User: A loop tryptophan sits among phenylalanines, methionines and basic residues at this site on a DUF192 domain-containing protein from unclassified Candidatus Micrarchaeota.

The target sequence is: MVQVRKKANKRVLWPYCATASTHFRKMKGIMFKKAFEPLLFDFDEEGTRRNAIHSFFCPQFDAVFLDSSKKIVDVIPQIKPWNPFIVPAKPARYLIETPAGDAKRVRVKIGMQLEWK

The starting design, a 66-residue minibinder, is: MSNLSKDEREMLEDMEEIFEEIAEFLKEYKKYYKEKGTPEEYENFLEAEKRFEKMWEGFKKFVKSQ

Here is the predicted structure of the unmutated complex.
Amino acid sequence: MVQVRKKANKRVLWPYCATASTHFRKMKGIMFKKAFEPLLFDFDEEGTRRNAIHSFFCPQFDAVFLDSSKKIVDVIPQIKPWNPFIVPAKPARYLIETPAGDAKRVRVKIGMQLEWK
Amino acid sequence: MSNLSKDEREMLEDMEEIFEEIAEFLKEYKKYYKEKGTPEEYENFLEAEKRFEKMWEGFKKFVKSQ
């Protein structure tokens, strides 16, 4: 578990965020879960298509993609289940998957610099 | 007539890998729901599995037509 904050003013966005290792393209993330804690992934390398995700068997969720400097580069809210191929608009190294609506609730924006520990 | 770009071919290959990897994980989830799930949970899993298989077959047909 890590705490995710806005770097500029230390505002806590998610006090408890689970961490997961990447295998292939996010295999066991939130599949088959009705409810879940926000989940942080670290991809092997920064990229767009190579870091695509899917929503098979997933609850509806928000995807927050970040580059290697932990800056938000894409926010895709309200991802519906059964989407086989979801690609970040810009190269991303990290992904935070949250319950649908959470990205808006915590007011993430493209360009926002995050940190976690 | 199919004349896929390099990017389009790579995208379809990436999508195929996603389908294949999910299919492998479904073996684990099927066993879990059969052994640990309620009858309703297992039936819900079987219905979702059928939906996934239909989508994968549709994807395969699309790729073959390119």

How do they meet?

Expert: The binder's first helix runs from target Arg49 and Phe85 across to Phe32, while its second covers target Phe56, Phe57 and Trp82. All structures and binding effects here are computed, not measured.

User: Binder Tyr29 touches target Phe32, Ala48 touches target Phe57 and Trp82, and Arg51 also meets that tryptophan. Does p.Tyr29Phe/p.Ala48Ile/p.Arg51Ile weaken or strengthen the grip?

Expert: It weakens the predicted grip. This candidate cannot be placed reliably on the target, so no contacts show which change is responsible.

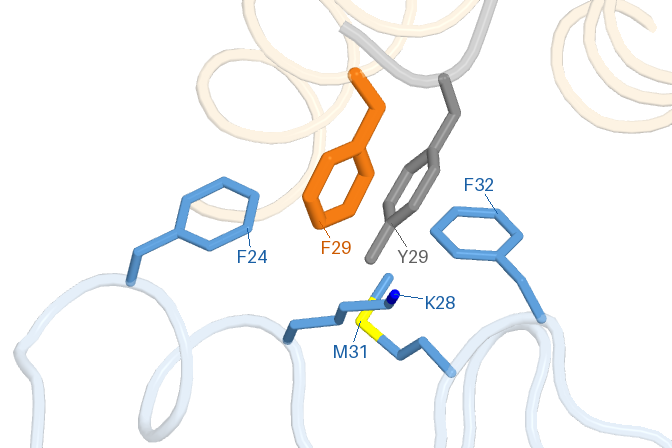
The change p.Tyr29Phe, with the old side chain gray, the new one orange, and target Phe24, Lys28, Met31 and Phe32 blue. Here and below, any dashes link polar atoms that lie close in one sampled model; the text counts only contacts that most of the models share.

User: Binder Phe19 lies against target Phe56 and Pro84, Ile22 against target His54, Phe56 and Phe57, and Tyr29 against target Phe32. Is p.Phe19Tyr/p.Ile22Leu/p.Tyr29Met harmful or helpful?

Expert: Neither, according to the prediction. All three keep their partners, Leu22 adds target Met31, and binder Leu26 loses target Phe32. The replacements probably offer equivalent nonpolar cover.

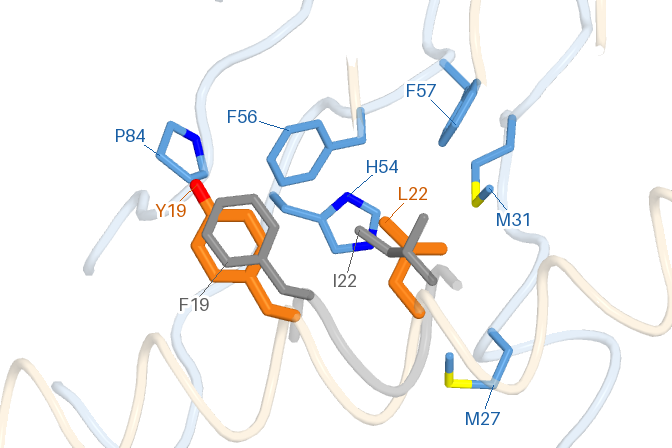
The changes p.Ile22Leu/p.Phe19Tyr near target Met31, His54, Phe56, Phe57 and Pro84.

User: Binder Glu21 meets target Met27, Ile22 meets target His54, Phe56 and Phe57, and Leu26 meets target Phe32 and Phe57. Does binding survive p.Glu21Gln/p.Ile22Val/p.Leu26Trp intact?

Expert: No, predicted binding weakens, and no dependable arrangement emerges. Tryptophan may be too bulky at position 26, though its effect is not isolated.

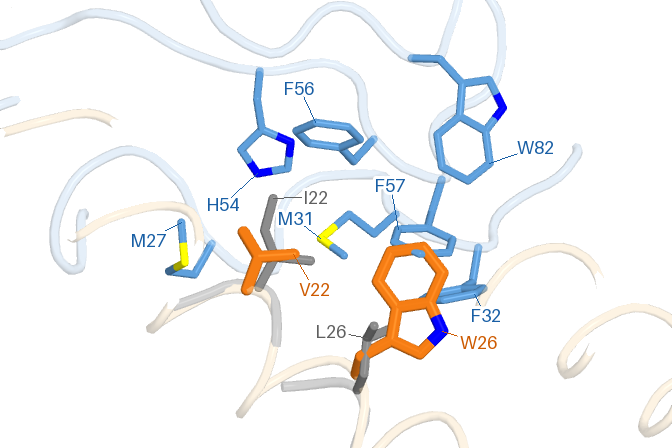
The changes p.Ile22Val/p.Leu26Trp, overlaid on the earlier design's pose, near target Phe32, His54, Phe56 and Phe57.

User: Binder Met15 rests on target Pro84 and Phe85, while Glu17 has no lasting partner. Does p.Met15Ile/p.Glu17Gln retain, exceed or fall short of the running best's binding?

Expert: It retains it in the model. Ile15 keeps target Phe85 but loses Pro84, and binder Glu21 leaves target Met27, apparently at little net cost.

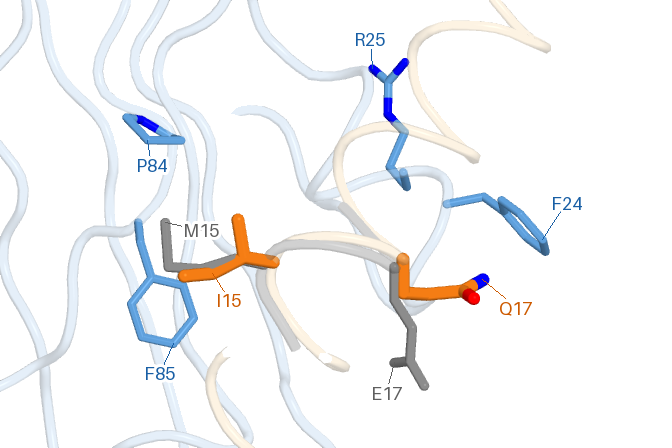
The changes p.Met15Ile/p.Glu17Gln with target Phe24, Arg25, Pro84 and Phe85.

User: Does p.Met15Phe, replacing that same methionine over target Pro84 and Phe85, tend to improve or spoil binding?

Expert: It is predicted to spoil it, leaving the binder's placement uncertain. A rigid ring may not fit where methionine and isoleucine do.

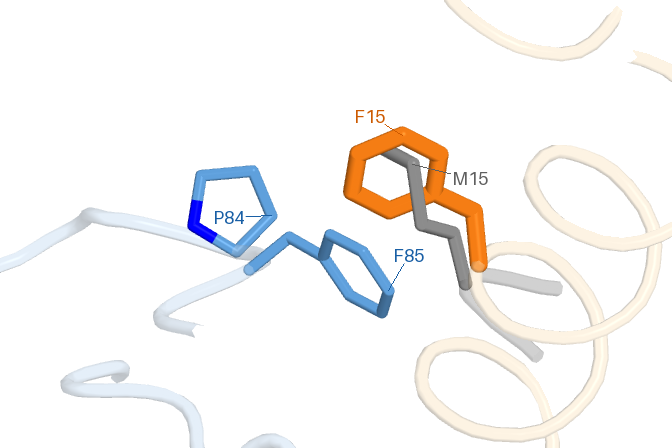
The change p.Met15Phe beside target Pro84 and Phe85.

User: Binder Asp14 forms a salt bridge with target Arg49 and touches Phe85. Binder Glu21 touches target Met27, and Tyr29 target Phe32. How does p.Asp14Leu/p.Glu21Asp/p.Tyr29Phe change binding?

Expert: It greatly boosts predicted binding, and this candidate replaces the start as the running best. Leu14 lies against target Arg49, Arg50 and Phe85, and Phe29 against target Lys28, Met31 and Phe32. Asp21 has no steady partner, and binder Phe25 loses target Met27. Arginine and lysine have hydrocarbon stems, so nonpolar packing plausibly outweighs the lost salt bridge, but no single change can take the credit.

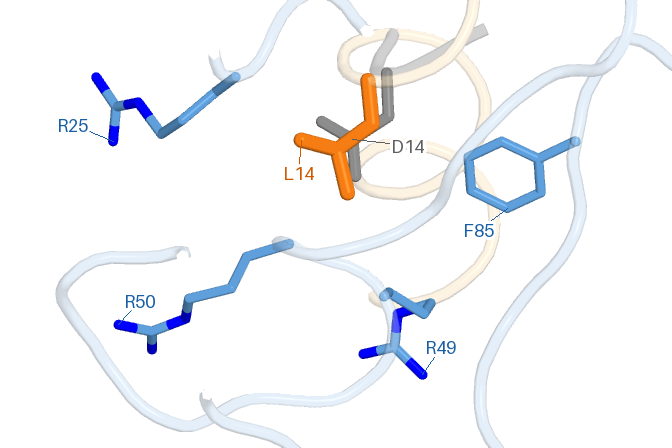
The change p.Asp14Leu near target Arg49, Arg50 and Phe85.

User: Binder Phe25 now contacts target Lys28 and Met31. Does p.Phe25Leu loosen or tighten the grip?

Expert: It tightens the modelled grip considerably and is carried forward. Leu25 contacts target Phe24, Met27 and Lys28. Binder Asp21 gains a hydrogen bond to target His23, and both it and binder Ile22 reach target Met27, although binder Glu28 loses its salt bridge to target Lys28. The smaller side chain probably lets the helices settle together.

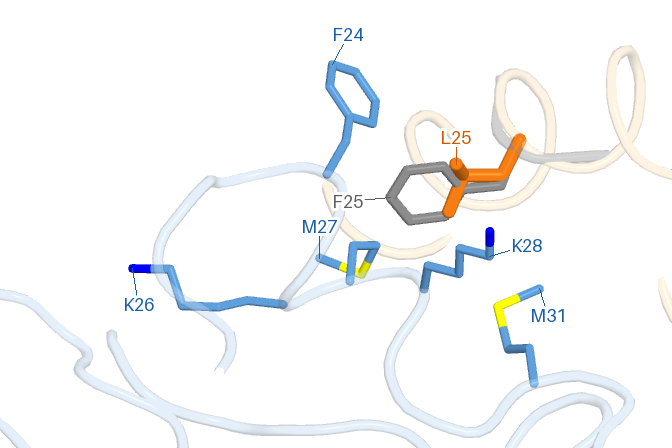
The change p.Phe25Leu among target Phe24, Met27, Lys28 and Met31.

User: Binder Ala48 sits against target Phe57 and Trp82. Does p.Ala48Leu help or harm?

Expert: Neither, as modelled, so alanine stays. Leucine touches the same two rings, suggesting that its extra bulk finds little more to cover.

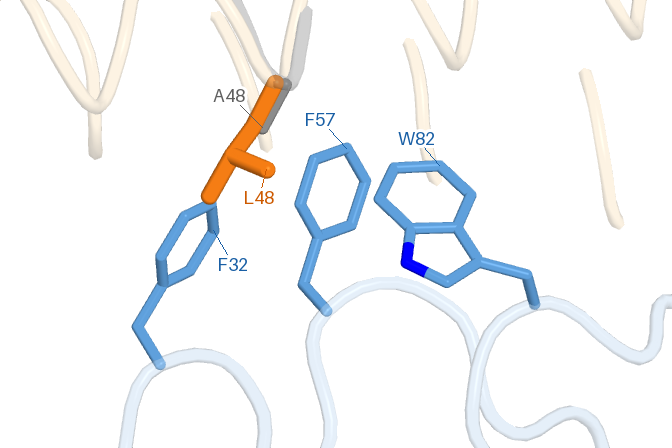
The change p.Ala48Leu with target Phe32, Phe57 and Trp82.

User: Binder Met15 covers target Pro84 and Phe85, and Leu26 covers target Phe32 and Phe57. Does binding come through p.Met15Leu/p.Leu26Phe intact?

Expert: No, it is predicted to weaken sharply, with no trustworthy bound structure. An aromatic ring at position 26 again accompanies a loss, which suggests crowding, but Leu15 could also be responsible.

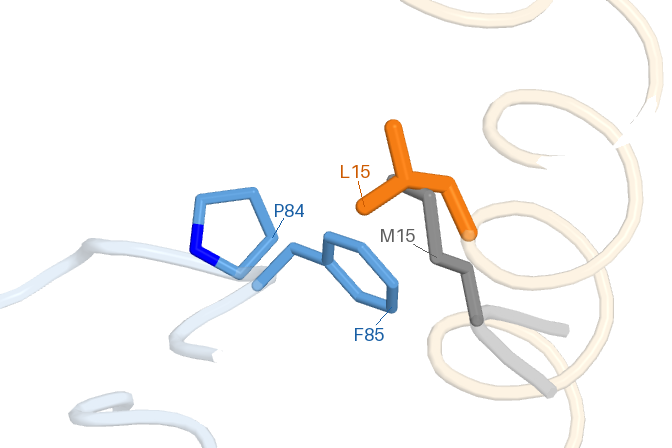
The change p.Met15Leu beside target Pro84 and Phe85.

User: Binder Leu25 touches target Phe24, Met27 and Lys28. Does p.Leu25Ile match, exceed or fall short of the running best?

Expert: It matches it in computed binding, and leucine stays. Ile25 adds target Met31, and binder Glu28 regains its salt bridge, while binder Ile22 loses target Met27. These shifts may cancel out.

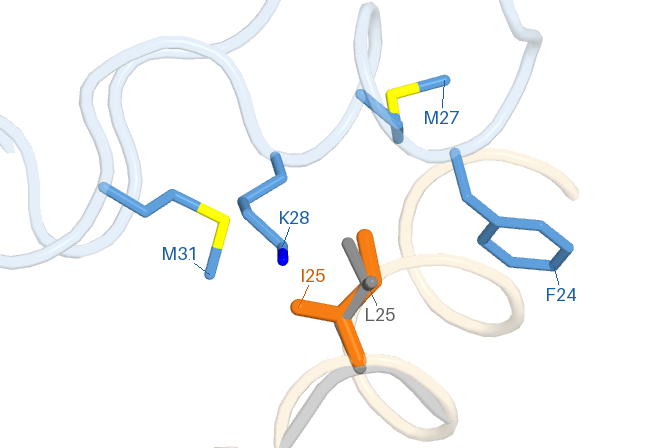
The change p.Leu25Ile among target Phe24, Met27, Lys28 and Met31.

User: Binder Leu14 meets target Arg49, Arg50 and Phe85, and Phe29 meets target Lys28, Met31 and Phe32. Does p.Leu14His/p.Phe29Tyr improve or spoil binding?

Expert: It badly spoils predicted binding. His14 keeps target Phe85 and hydrogen-bonds to the backbone of Arg49, but no longer packs against either arginine. Tyr29 loses target Met31, and binder Asp21 its bond to target His23. Added polarity seems costly at one or both positions.

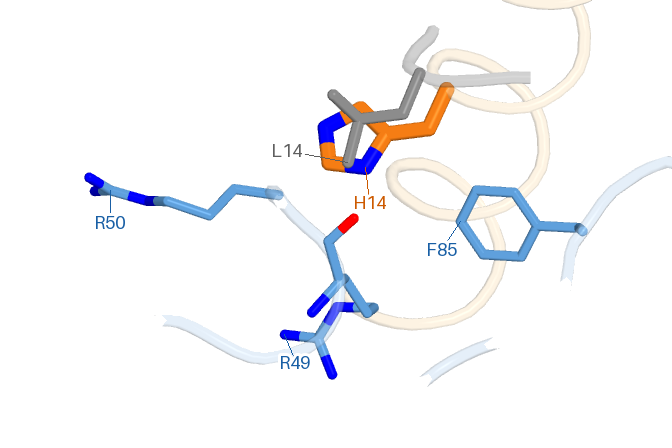
The change p.Leu14His near target Arg49, Arg50 and Phe85.

User: Binder Ile22 contacts target Met27, His54, Phe56 and Phe57, while binder Glu49 only grazes that last ring. What does p.Ile22Val/p.Glu49Lys do to binding?

Expert: It boosts predicted binding, and both changes join the running best. Val22 gives up only target Met27, Lys49 still just brushes target Phe57, and binder Leu25 gains target Met31. Valine may ease the fit, or the charge reversal may matter; the contacts do not settle it. Valine also appears in the weaker candidate carrying Trp26, so context seems important.

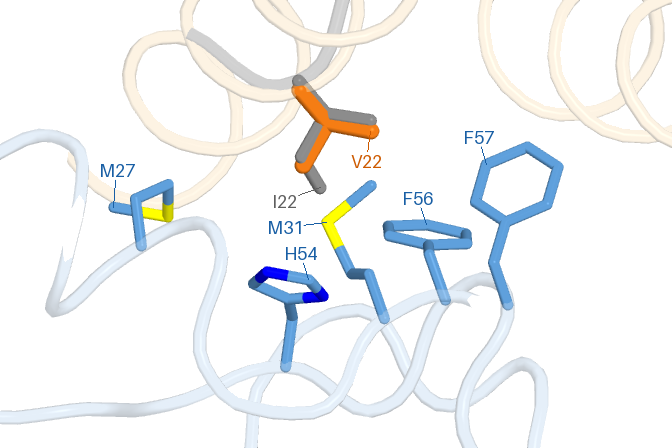
The change p.Ile22Val with target Met27, Met31, His54, Phe56 and Phe57.

User: Binder Glu10 pairs with target Arg49, Asp21 bonds to target His23 and touches Met27, and binder Phe52 meets target Phe56, Phe57 and Trp82. Does p.Glu10Phe/p.Asp21Ser/p.Phe52Ile strengthen or weaken the grip?

Expert: It weakens the expected grip severely, and the complex cannot be modelled with confidence. A salt bridge, a hydrogen bond and aromatic packing are all at stake, and any could matter.

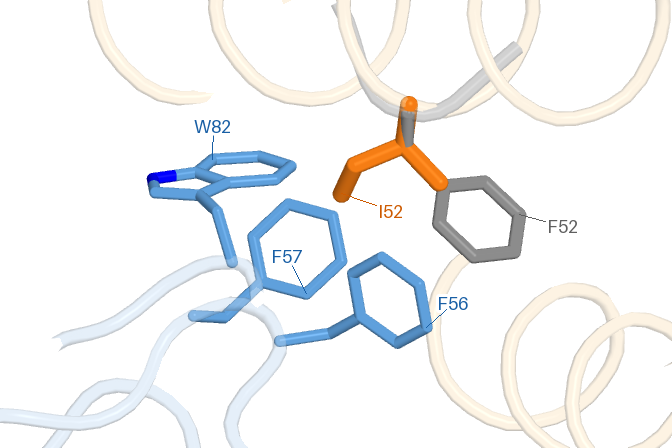
The change p.Phe52Ile, overlaid on the earlier design's pose, near target Phe56, Phe57 and Trp82.

User: Binder Asp21 engages target His23 and Met27, Glu24 touches target Phe24, and Ala48 touches target Phe57 and Trp82. Is p.Asp21Asn/p.Glu24Gln/p.Ala48Ile helpful or harmful?

Expert: Very harmful, the prediction suggests. Asn21 keeps target Met27 but lacks the hydrogen bond, Gln24 has no stable partner, and Ile48 holds target Phe57 without Trp82. Binder Met15 also loses target Pro84. Removing two negative charges near a basic site may hurt, as may isoleucine's branching close to the backbone.

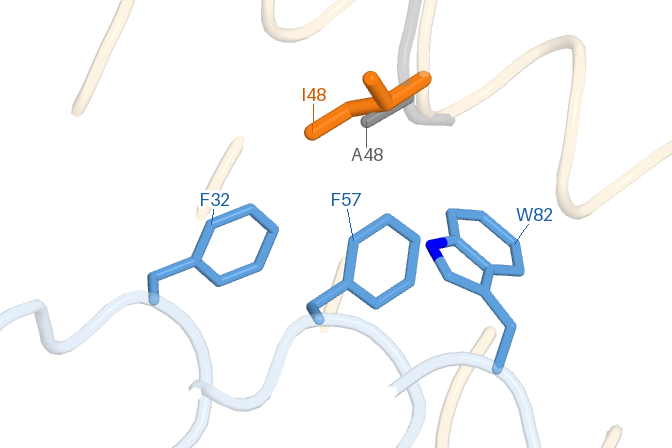
The change p.Ala48Ile with target Phe32, Phe57 and Trp82.

User: With Val22 and Lys49 in the binder, Ala48 still faces target Phe57 and Trp82. Does binding survive p.Ala48Leu here?

Expert: Yes, predicted binding is intact but no better, so alanine remains. Leucine again meets both rings, so size alone seems no obstacle.

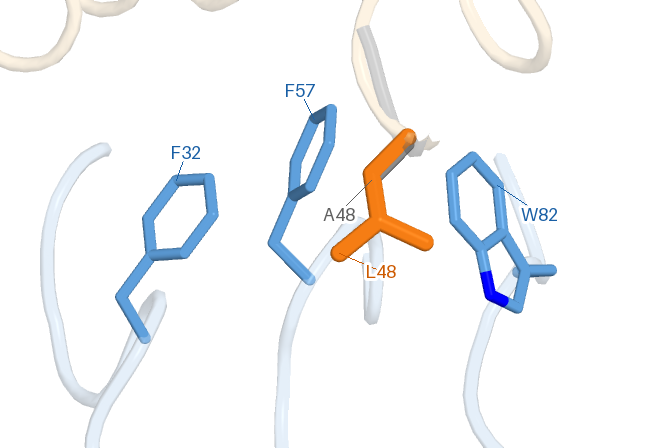
The change p.Ala48Leu beside target Phe32, Phe57 and Trp82.

User: Binder Leu14 covers target Arg49, Arg50 and Phe85; Asp21 engages target His23 and Met27; and Leu25 spans target Phe24, Met27, Lys28 and Met31. Does p.Leu14Phe/p.Asp21Glu/p.Leu25Val retain, exceed or fall short of the running best's binding?

Expert: It falls short in the prediction. Phe14 keeps the same partners, Glu21 touches both of its own without the hydrogen bond, and Val25 misses target Met27. Binder Ile18 gains target Ala52 and binder Glu28 gains target Phe24, while binder Met15 loses target Pro84. Glutamate may be too long and valine too short, though neither is isolated.

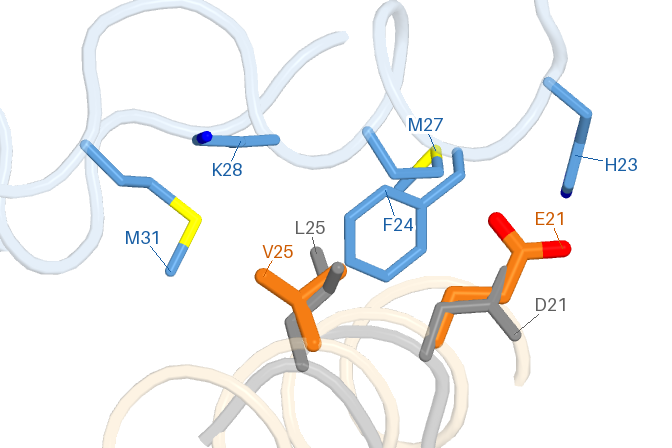
The changes p.Leu25Val/p.Asp21Glu near target His23, Phe24, Met27, Lys28 and Met31.

User: Which design is best overall?

Expert: The candidate carrying p.Asp14Leu/p.Glu21Asp/p.Ile22Val/p.Phe25Leu/p.Tyr29Phe/p.Glu49Lys, which has a confidently modelled interface and is predicted to bind far better than the start.

Its sequence is: MSNLSKDEREMLELMEEIFEDVAELLKEFKKYYKEKGTPEEYENFLEAKKRFEKMWEGFKKFVKSQ

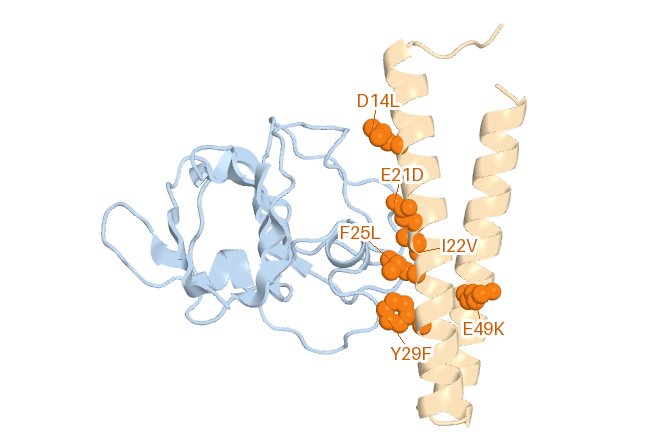
The whole final complex, with the target pale blue, the binder pale orange, and side chains that differ from the start as orange spheres.

User: What does this target want from a binder?

Expert: The predictions favor a nonpolar face of well-sized side chains. On the binder's first helix, that means leucine at 14 against target Arg49, Arg50 and Phe85, a compact aliphatic residue at 22, and phenylalanine at 29 by target Met31 and Phe32. The clearest single gain is leucine over phenylalanine at 25, where isoleucine does about as well. Binder Met15, Ile18, Phe19 and Leu26 fill out this face, while Ala48, Arg51, Phe52 and Met55 on the second helix surround target Trp82.

At the edges, the favored design uses acids: binder Asp7 and Glu10 pair with target Arg49, Glu28 pairs with target Lys28, and Asp21 hydrogen-bonds to target His23.

The predictions argue against phenylalanine at binder position 15. Less firmly, because the changes come in groups, they disfavor aromatics at 26, isoleucine at 48, more polar residues at 14 and 29, and replacing binder Asp21 or Phe52.